Engineer: The target is the putative tRNA methyltransferase TRM5 (TRMT5) from Nitrososphaerota, possibly only one domain of it.
Its sequence: MRISELVNDGEIIVNMFGGIGMFSIIAAKKKKCTVYNIDINPDAAKFCQKNIAINKLTGNVISIHGDVSDVIRNKLESKSDRTLMLLPEKSDEFLNLAILTAKNNGIIHYYSHIHADKKSDAAKLSEQHYLEVAPVKSTILGSKIVRPVGPRFYQTVVDIKIEQ
The 79-residue minibinder we start from: QEEEEDFKFDKDDLKIFARILEQFLQQYGGYGDGDDDFDEEDRQSRREIRRLLREAKKAKNVEELMELGFKIQELIFGV

Here is the predicted structure of the unmutated complex.
């Protein structure tokens, strides 16, 4: 099931690396959610704003040009029902920041790249990796392989509930 | 008058938008080495991503670019 189909009305969502707003807009077209779309690239944030303006939204998308750490620490601590980390190669670096966004029982979609000798092991290996780096009490809700990214390397997503 | 210009896409915006999509897919979708190490479904998905990239380079308006961006992001992140 796609993440956009998991979103509920009334959610506050943080898209930490949202680019030109494609997920954020899809979610806000479908649901009465509020999505904070953060990107450090000024062109991406500009196009996110233009893309918002030409779409009919049920919810809201707020385009923020800025450093994700600054934006979260200044405006979005403990505000998020759902946080996306769509920069899988840097998820460990930004995990503490993603957790900082989360309400109690907030959900993080933790993307990563994982090495696995067998494809069928990659999702479980990504869960094990999360448990090794997890800085707080949290529950794994599920995991899956999203796609391959090289020989015996896979992009995975682990869905995490934060229990703070 | 100036407020209306903030949401319009001009010809330079179309070029920059397409370039953003291309750079995104070069980062995530354009990996060619190791195609033989993937199963057939994974190879098909990667070929589809590369096809959508080529279509983005040829897009004539912002609506086409947005639709391609939605499809590409769904394929790459499953979102």
């Amino acid at each position: 099931m796609r993440i956009s189909e998991l979103v509920n009305d009334g959610e506050i969502i943080v898209n930490m690396f949202g680019g030109i707003g494609m997920f954020s807009i899809i979610a806000a077209k479908k649901k009465k959610c509020t999505v904070y779309n953060i990107d450090i690239n000024p062109d991406a944030a500009k196009f996110c704003q233009k893309n918002i303006a030409i779409n009919k939204l049920t919810g809201n998308v707020i385009s923020i040009h800025g450093d994700v750490s600054d934006v979260i620490r200044n405006k979005l601590e403990s505000k998020s029902d759902r946080t996306l980390m769509l920069l899988p190669e840097k998820s460990d670096e930004f995990l503490n920041l993603a957790i900082l966004t989360a309400k109690n029982n907030g959900i993080i979609h933790y993307y990563s790249h994982i090495h696995a000798d067998k494809k069928s092991d990659a999702a479980k290996l990504s869960e094990q990796h999360y448990l090794e780096v997890a800085p707080v009490k949290s529950t794994i809700l599920g995991s899956k392989i999203v796609r391959p990214v090289g020989p015996r390397f896979y992009q995975t997503v682990v869905d995490i509930k934060i229990e703070q | 008058q100036e407020e209306e210009e903030d949401f319009k896409f001009d010809k330079d915006d179309l070029k920059i938008f397409a370039r953003i999509l291309e750079q995104f897919l070069q980062q995530y979708g354009g990996y060619g080495d190791g195609d033989d190490d993937f199963d057939e479904e994974d190879r098909q998905s990667r070929r589809e991503i590369r096809r959508l990239l080529r279509e983005a380079k040829k897009a004539k308006n912002v609506e086409e670019l947005m639709e391609l961006g939605f499809k590409i992001q769904e394929l790459i992140f499953g979102v």
How does that binder sit?

Analyst: Mostly through two long helices. Helix 2 lies over a target helix: binder Ile16, Phe17 and Ile20 pack on target Phe47, while Asp13 forms salt bridges with target Lys46 and Lys50. On helix 4, Phe70 packs on target Met22, Ile25 and Ile26, and Phe77 fills a pocket lined by target Leu86, Pro88, Tyr111 and Gln155. Between them, the binder's Phe38 and Asp42 meet target Pro148, and Asp42 also pairs with target Lys119. All of this, including every effect on binding we discuss, comes from a structure prediction model, not from a laboratory test.

Engineer: Trial 1 is G34L/D37H, two loop replacements. Is binding impaired?

Analyst: No, predicted binding is preserved, so the parent stays. Position 34 has no steady target contact as Gly or as Leu. Asp37 packs on target Pro151, and His37 loses that contact. Presumably this loop edge contributes little.

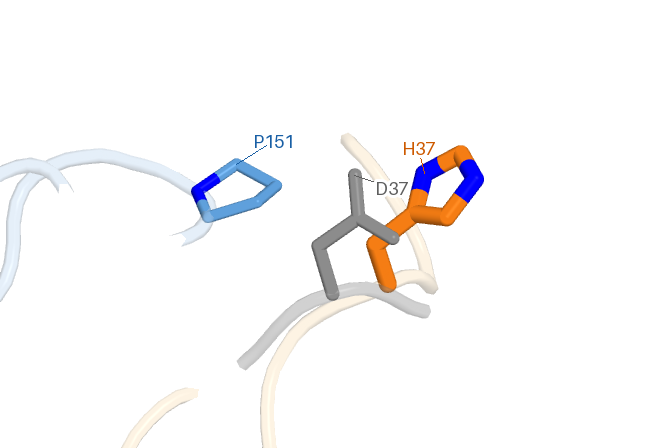
Close-up of D37H, with the old side chain in gray, the new one in orange and target residue Pro151 in blue; the old binder is laid onto the new pose. Throughout, dashed lines are the polar contacts of just the one model drawn; the description keeps to bonds found in a majority of the models.

Engineer: Trial 2 is F9M/Y28N, one replacement in a loop and one on helix 2. Would it be a step backward for this binder?

Analyst: More like standing still, by the prediction; the parent is kept. Met9 holds the same target residues as Phe9, Phe47 and Lys50. Tyr28 packs on target Pro88 and Glu89 and hydrogen-bonds to Glu89; Asn28 keeps only the Pro88 packing. The backbone at 28 still bonds to target Arg147 and adds His113, which may offset the lost side-chain contacts.

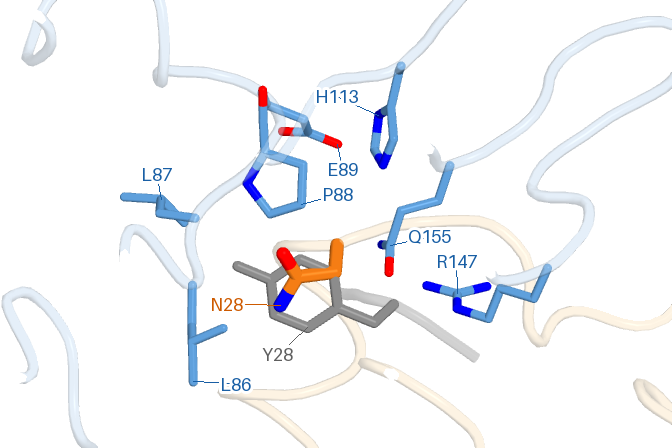
Close-up of Y28N with target residues Leu86, Leu87, Pro88, Glu89, His113, Arg147 and Gln155, the old binder laid onto the new pose.

Engineer: Trial 3 is F7Y/F38L, on helix 1 and in the loop before helix 3. What would you expect against the target?

Analyst: Expect roughly unchanged binding, and the same parent. Phe7 packs on target Ala53; Tyr7 keeps that and reaches target Gln49 and Lys50. Leu38 still packs on target Pro148 but gives up Gly150. Both new side chains remain largely nonpolar, which probably explains why they are tolerated.

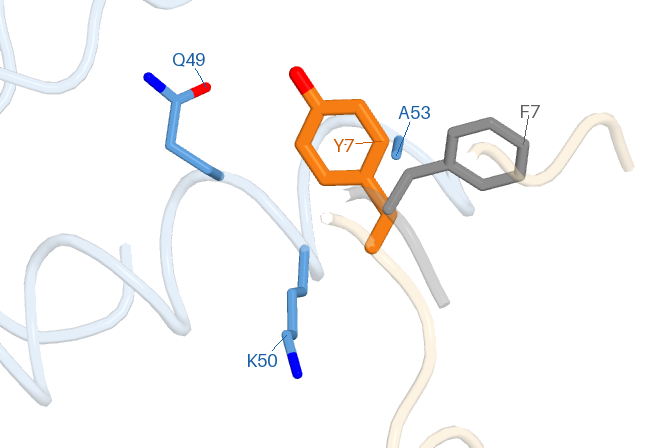
Close-up of F7Y with target residues Gln49, Lys50 and Ala53.

Engineer: Trial 4 is F38S/F77T. Is this variant a stronger binder than the parent?

Analyst: No, it is predicted to be far weaker, and the parent stands. Phe38 packs on target Pro148 and Gly150, Phe77 on Leu86, Pro88, Tyr111 and Gln155. The model can't place the variant reliably, so there are no new contacts to compare. The likely cost is the loss of two large aromatic side chains from greasy surfaces, though the trial can't divide the blame.

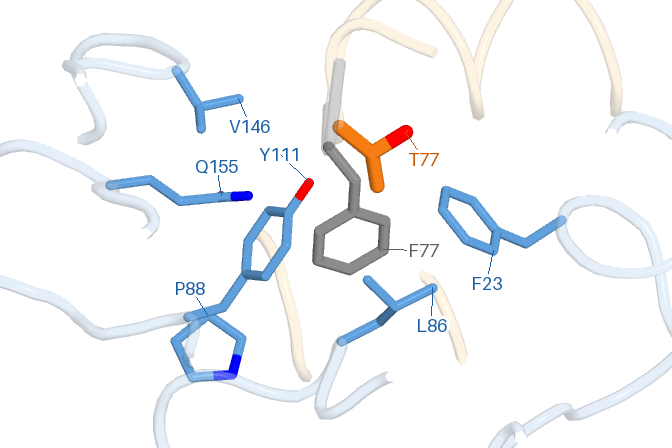
Close-up of F77T with target residues Phe23, Leu86, Pro88, Tyr111, Val146 and Gln155.

Engineer: Trial 5 is F77V/V79I, at the binder's C-terminal end. Rate it: helps, hurts or neutral?

Analyst: Hurts, by the prediction, so the parent is unchanged. Val79 packs on target Phe23, and its backbone bonds to target Ser4. Again the variant has no trustworthy pose. Val77 is still nonpolar but much smaller than Phe, so the pocket may be left underfilled; the part played by Ile79 is unknown.

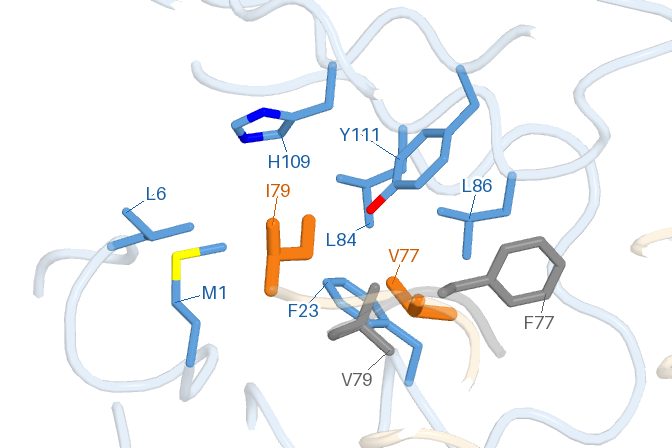
Close-up of F77V and V79I with target residues Met1, Leu6, Phe23, Leu84, Leu86, His109 and Tyr111.

Engineer: Trial 6 is F7Y/F70L. Predict its effect on complex formation.

Analyst: Complex formation is predicted to be disfavoured, and the parent remains. Phe70, on helix 4, packs on target Met22, Ile25 and Ile26; the variant's own contacts can't be read with confidence. Since F7Y is harmless alongside F38L, suspicion falls on F70L, where Leu offers less surface than Phe. That is an inference, not an isolated test.

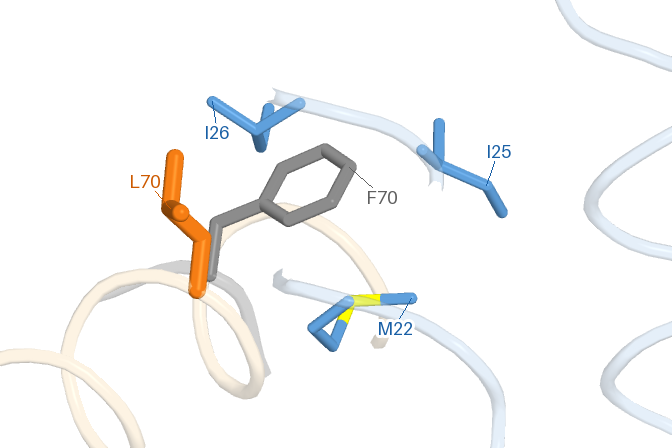
Close-up of F70L with target residues Met22, Ile25 and Ile26.

Engineer: Trial 7 is I76E/V79N. Is binding impaired?

Analyst: Yes, severely, according to the model; the parent holds. Ile76 offers a backbone hydrogen bond to target Arg147, and Val79 packs on target Phe23. Both replacements put polar groups where the binder has nonpolar ones, a plausible cause. Glu76 might be expected to attract Arg147, but no dependable pose shows whether it does.

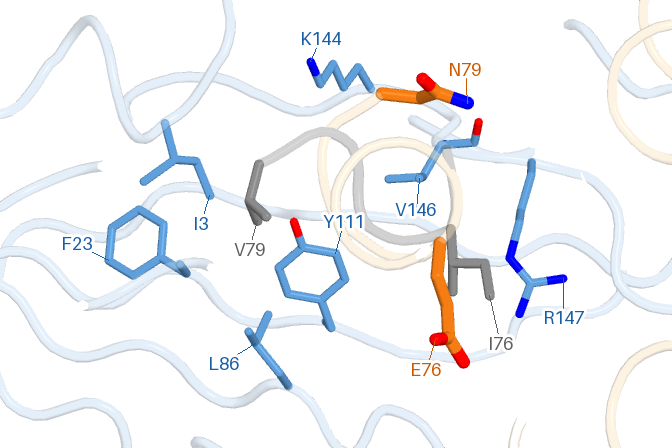
Close-up of I76E and V79N with target residues Ile3, Phe23, Leu86, Tyr111, Lys144, Val146 and Arg147, the variant laid onto the earlier design's pose.

Engineer: Trial 8 is D13E/F17M, both on helix 2. Would it be a step backward?

Analyst: No, a step forward: predicted binding improves, and this pair becomes the new parent. Glu13 keeps the packing on target Phe47 and the salt bridge with Lys50, but drops Lys46. Met17 keeps target Ile20 and Phe47 and drops Asn51. Nearby, the binder's Phe7 gains target Ile54 and Ile20 gains Ala44. Flexible Met may let the helix settle better, but the two replacements share the credit.

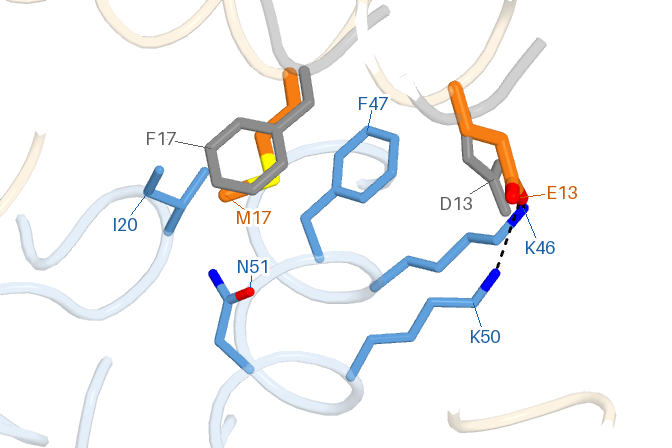
Close-up of D13E and F17M with target residues Ile20, Lys46, Phe47, Lys50 and Asn51.

Engineer: Trial 9 applies D42Y/E74W to that parent. What would you expect?

Analyst: Expect roughly unchanged binding; the parent is retained. Asp42, on helix 3, loses its salt bridge with target Lys119, but Tyr42 packs on Pro148 and Val149, and the binder's Glu41 picks up Lys119. On helix 4, Glu74 trades its salt bridge with target Arg2 for Trp74 packing on the same residue. New packing probably compensates for lost charge pairing.

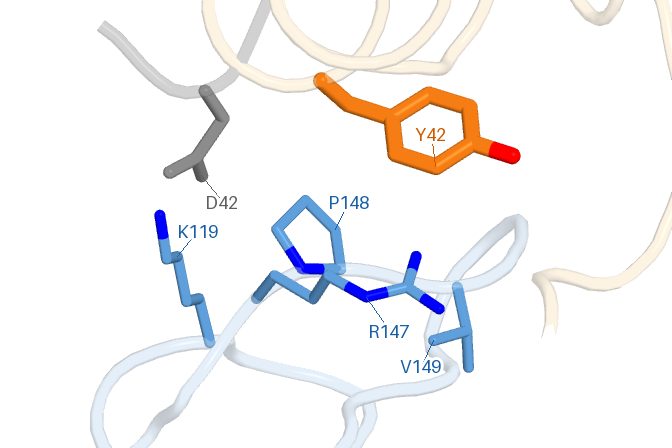
Close-up of D42Y with target residues Lys119, Arg147, Pro148 and Val149.

Engineer: Trial 10 is G69K/F77S, both on helix 4. Is it stronger than the parent?

Analyst: No, far weaker by the prediction, so nothing is carried forward. Gly69 sits at the margin of target Met22, while Phe77 fills the Leu86 and Tyr111 pocket. The new pose is too uncertain to interpret. Small, polar Ser is a poor substitute for Phe in a greasy pocket, but Lys69 may also contribute.

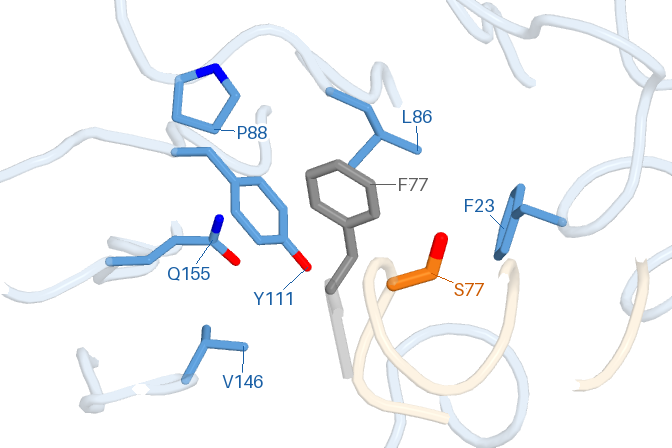
Close-up of F77S with target residues Phe23, Leu86, Pro88, Tyr111, Val146 and Gln155, the variant laid onto the earlier design's pose.

Engineer: Trial 11 is I16H/I76P. Helps, hurts or neutral?

Analyst: Hurts, and badly, in the model; the parent stays. Ile16, on helix 2, packs on target Phe47, and the backbone of Ile76, on helix 4, bonds to target Arg147. No replacement contacts can be trusted. Proline commonly disrupts helices, so I76P is a reasonable suspect, though His16 isn't cleared.

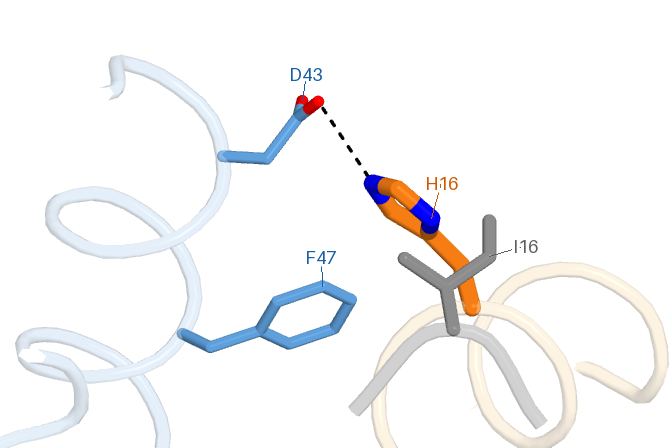
Close-up of I16H with target residues Asp43 and Phe47.

Engineer: Trial 12 is I16Q/Y28A, both on helix 2. Predict the effect on complex formation.

Analyst: Complex formation is predicted to be favoured, and the pair joins the parent. Gln16 still packs on target Phe47 and adds a hydrogen bond to target Asp43. Tyr28 packs on target Leu87 in this parent; Ala28 gives that up, but its backbone bonds to target His113 and Arg147. The binder's Phe24 and Gln27 now pack on target Leu86 and Leu87. A smaller residue at 28 possibly allows this closer fit, but neither replacement is tested alone.

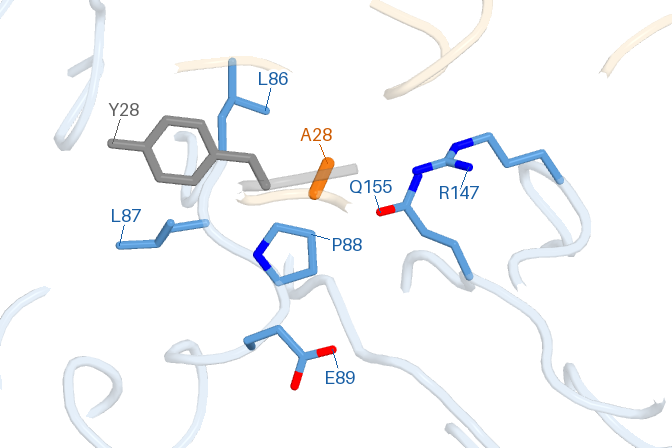
Close-up of Y28A with target residues Leu86, Leu87, Pro88, Glu89, Arg147 and Gln155.

Engineer: Trial 13 is G32L/Q73I, in a loop and on helix 4. Is binding impaired?

Analyst: Not at all; it is predicted to be enhanced, and both replacements enter the parent. Leu32 only grazes target Arg147. Gln73 gives up a hydrogen bond to the backbone of target Phe23, but Ile73 still packs on Met22 and Phe23 and adds Ile26. Neighbouring Glu74 gains a hydrogen bond to the backbone of target Ile3. A nonpolar side chain probably suits this greasy patch better, with Leu32's share unresolved.

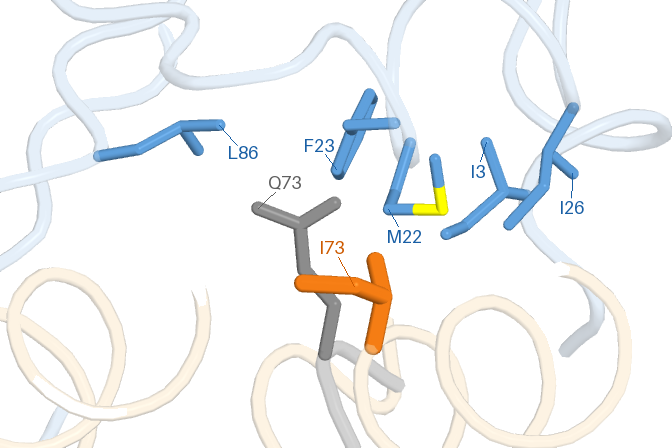
Close-up of Q73I with target residues Ile3, Met22, Phe23, Ile26 and Leu86.

Engineer: Trial 14 is L75F/G78D, near the C-terminus. Would it be a step backward?

Analyst: Yes, predicted binding worsens, and the parent is kept. Phe75, like Leu75, just grazes target Arg147. Asp78 comes near target Arg2 and Lys144, which its charge should favour. However, the binder's Glu74 loses its contacts with target Arg2 and Ile3. Those losses may matter, but the contacts don't fully explain the result.

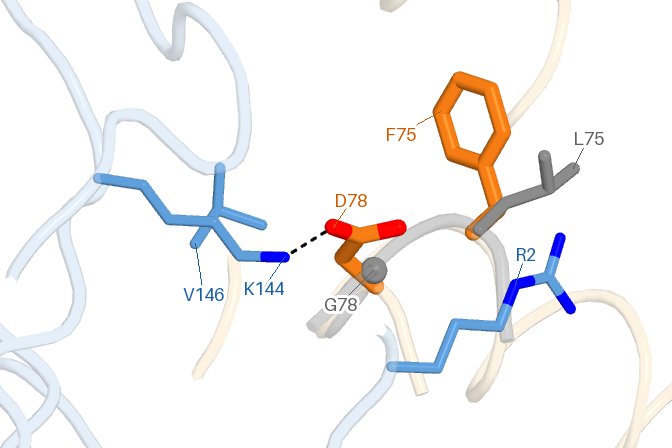
Close-up of L75F and G78D with target residues Arg2, Lys144 and Val146.

Engineer: Trial 15 is F9L/I49N, in a loop and on helix 3. What would you expect?

Analyst: Expect weaker binding, likely, with no change of parent. Leu9 keeps target Phe47 and Lys50, as Phe9 does. Ile49 makes only a marginal contact with target Arg147, and Asn49 loses it. Glu74 again loses target Arg2 and Ile3, while Ala28 and Tyr31 on the binder gain contacts. Polar Asn may unsettle the binder itself, but the contacts can't confirm that.

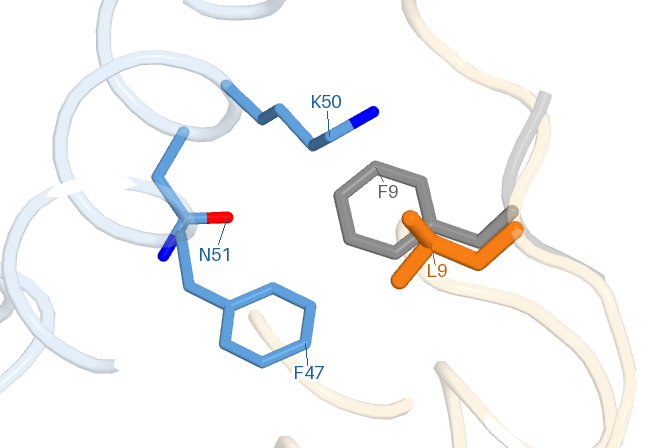
Close-up of F9L with target residues Phe47, Lys50 and Asn51.

Engineer: Trial 16 is E41D/S45T, both on helix 3. Is it stronger than the parent?

Analyst: No, equivalent by the prediction, so the parent stays. Neither position has a steady target contact before or after. Elsewhere, the binder's Arg46 gains a hydrogen bond to the backbone of target Pro148, while Glu74 loses its bond to Ile3. Both replacements are chemically mild, which fits the flat result.

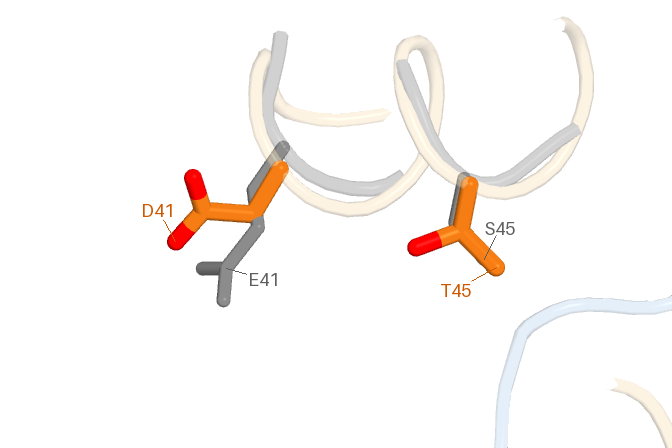
Close-up of E41D and S45T, with no target residue close enough to be drawn.

Engineer: Trial 17 is F38I/F70L. Helps, hurts or neutral?

Analyst: Hurts, in the model's view, and the parent is unchanged. Ile38 keeps target Pro148 but loses Val149 and Gly150. Leu70 keeps Met22 and Ile26 but loses Ile25. Less aromatic surface at both places is the likely reason, though the shares can't be separated.

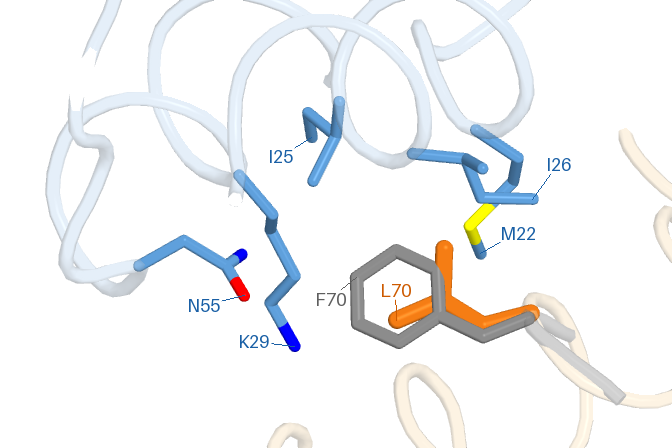
Close-up of F70L with target residues Met22, Ile25, Ile26, Lys29 and Asn55.

Engineer: Which design stands at the end, and what does it carry?

Analyst: The parent from trial 13, with D13E, I16Q, F17M, Y28A, G32L and Q73I. It is predicted to bind far better than the starting design, with a confidently modelled interface.
The final sequence: QEEEEDFKFDKDELKQMARILEQFLQQAGGYLDGDDDFDEEDRQSRREIRRLLREAKKAKNVEELMELGFKIIELIFGV

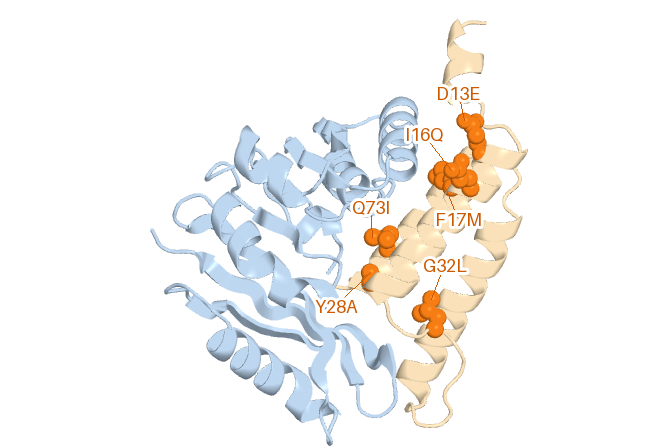
The whole final complex, with the target in pale blue, the binder in pale orange and the side chains that differ from the start as orange spheres.

Engineer: So what does this target want from a binder?

Analyst: The predictions favor large aromatics at two helix 4 positions. Phe77 belongs in the pocket by target Leu86 and Tyr111: Thr, Val and Ser all appear in losing trials, though always with a partner. Phe70 suits target Met22, Ile25 and Ile26, and Leu falls short in both of its pairings. Beside it, Ile73 adds nonpolar contact.

On helix 2, they favor an acid at 13 for target Lys50, Gln at 16 to reach Asp43 while still packing on Phe47, and flexible, nonpolar Met at 17. Position 28 needs no large side chain: Asn is tolerated and Ala is part of a gain, while the backbone can serve target Arg147.

Some positions are more forgiving. At 9, Met is neutral, while Leu appears only in a losing pair. At 38, Leu passes but Ser and Ile sit in losing pairs, so Phe is the safer choice against target Pro148. Asp42 pairs well with target Lys119, yet Tyr is tolerated.

What to avoid is shrinking or polar replacements in the greasy helix 4 contacts, and Glu or Pro at 76, with the caution that neither was tried alone.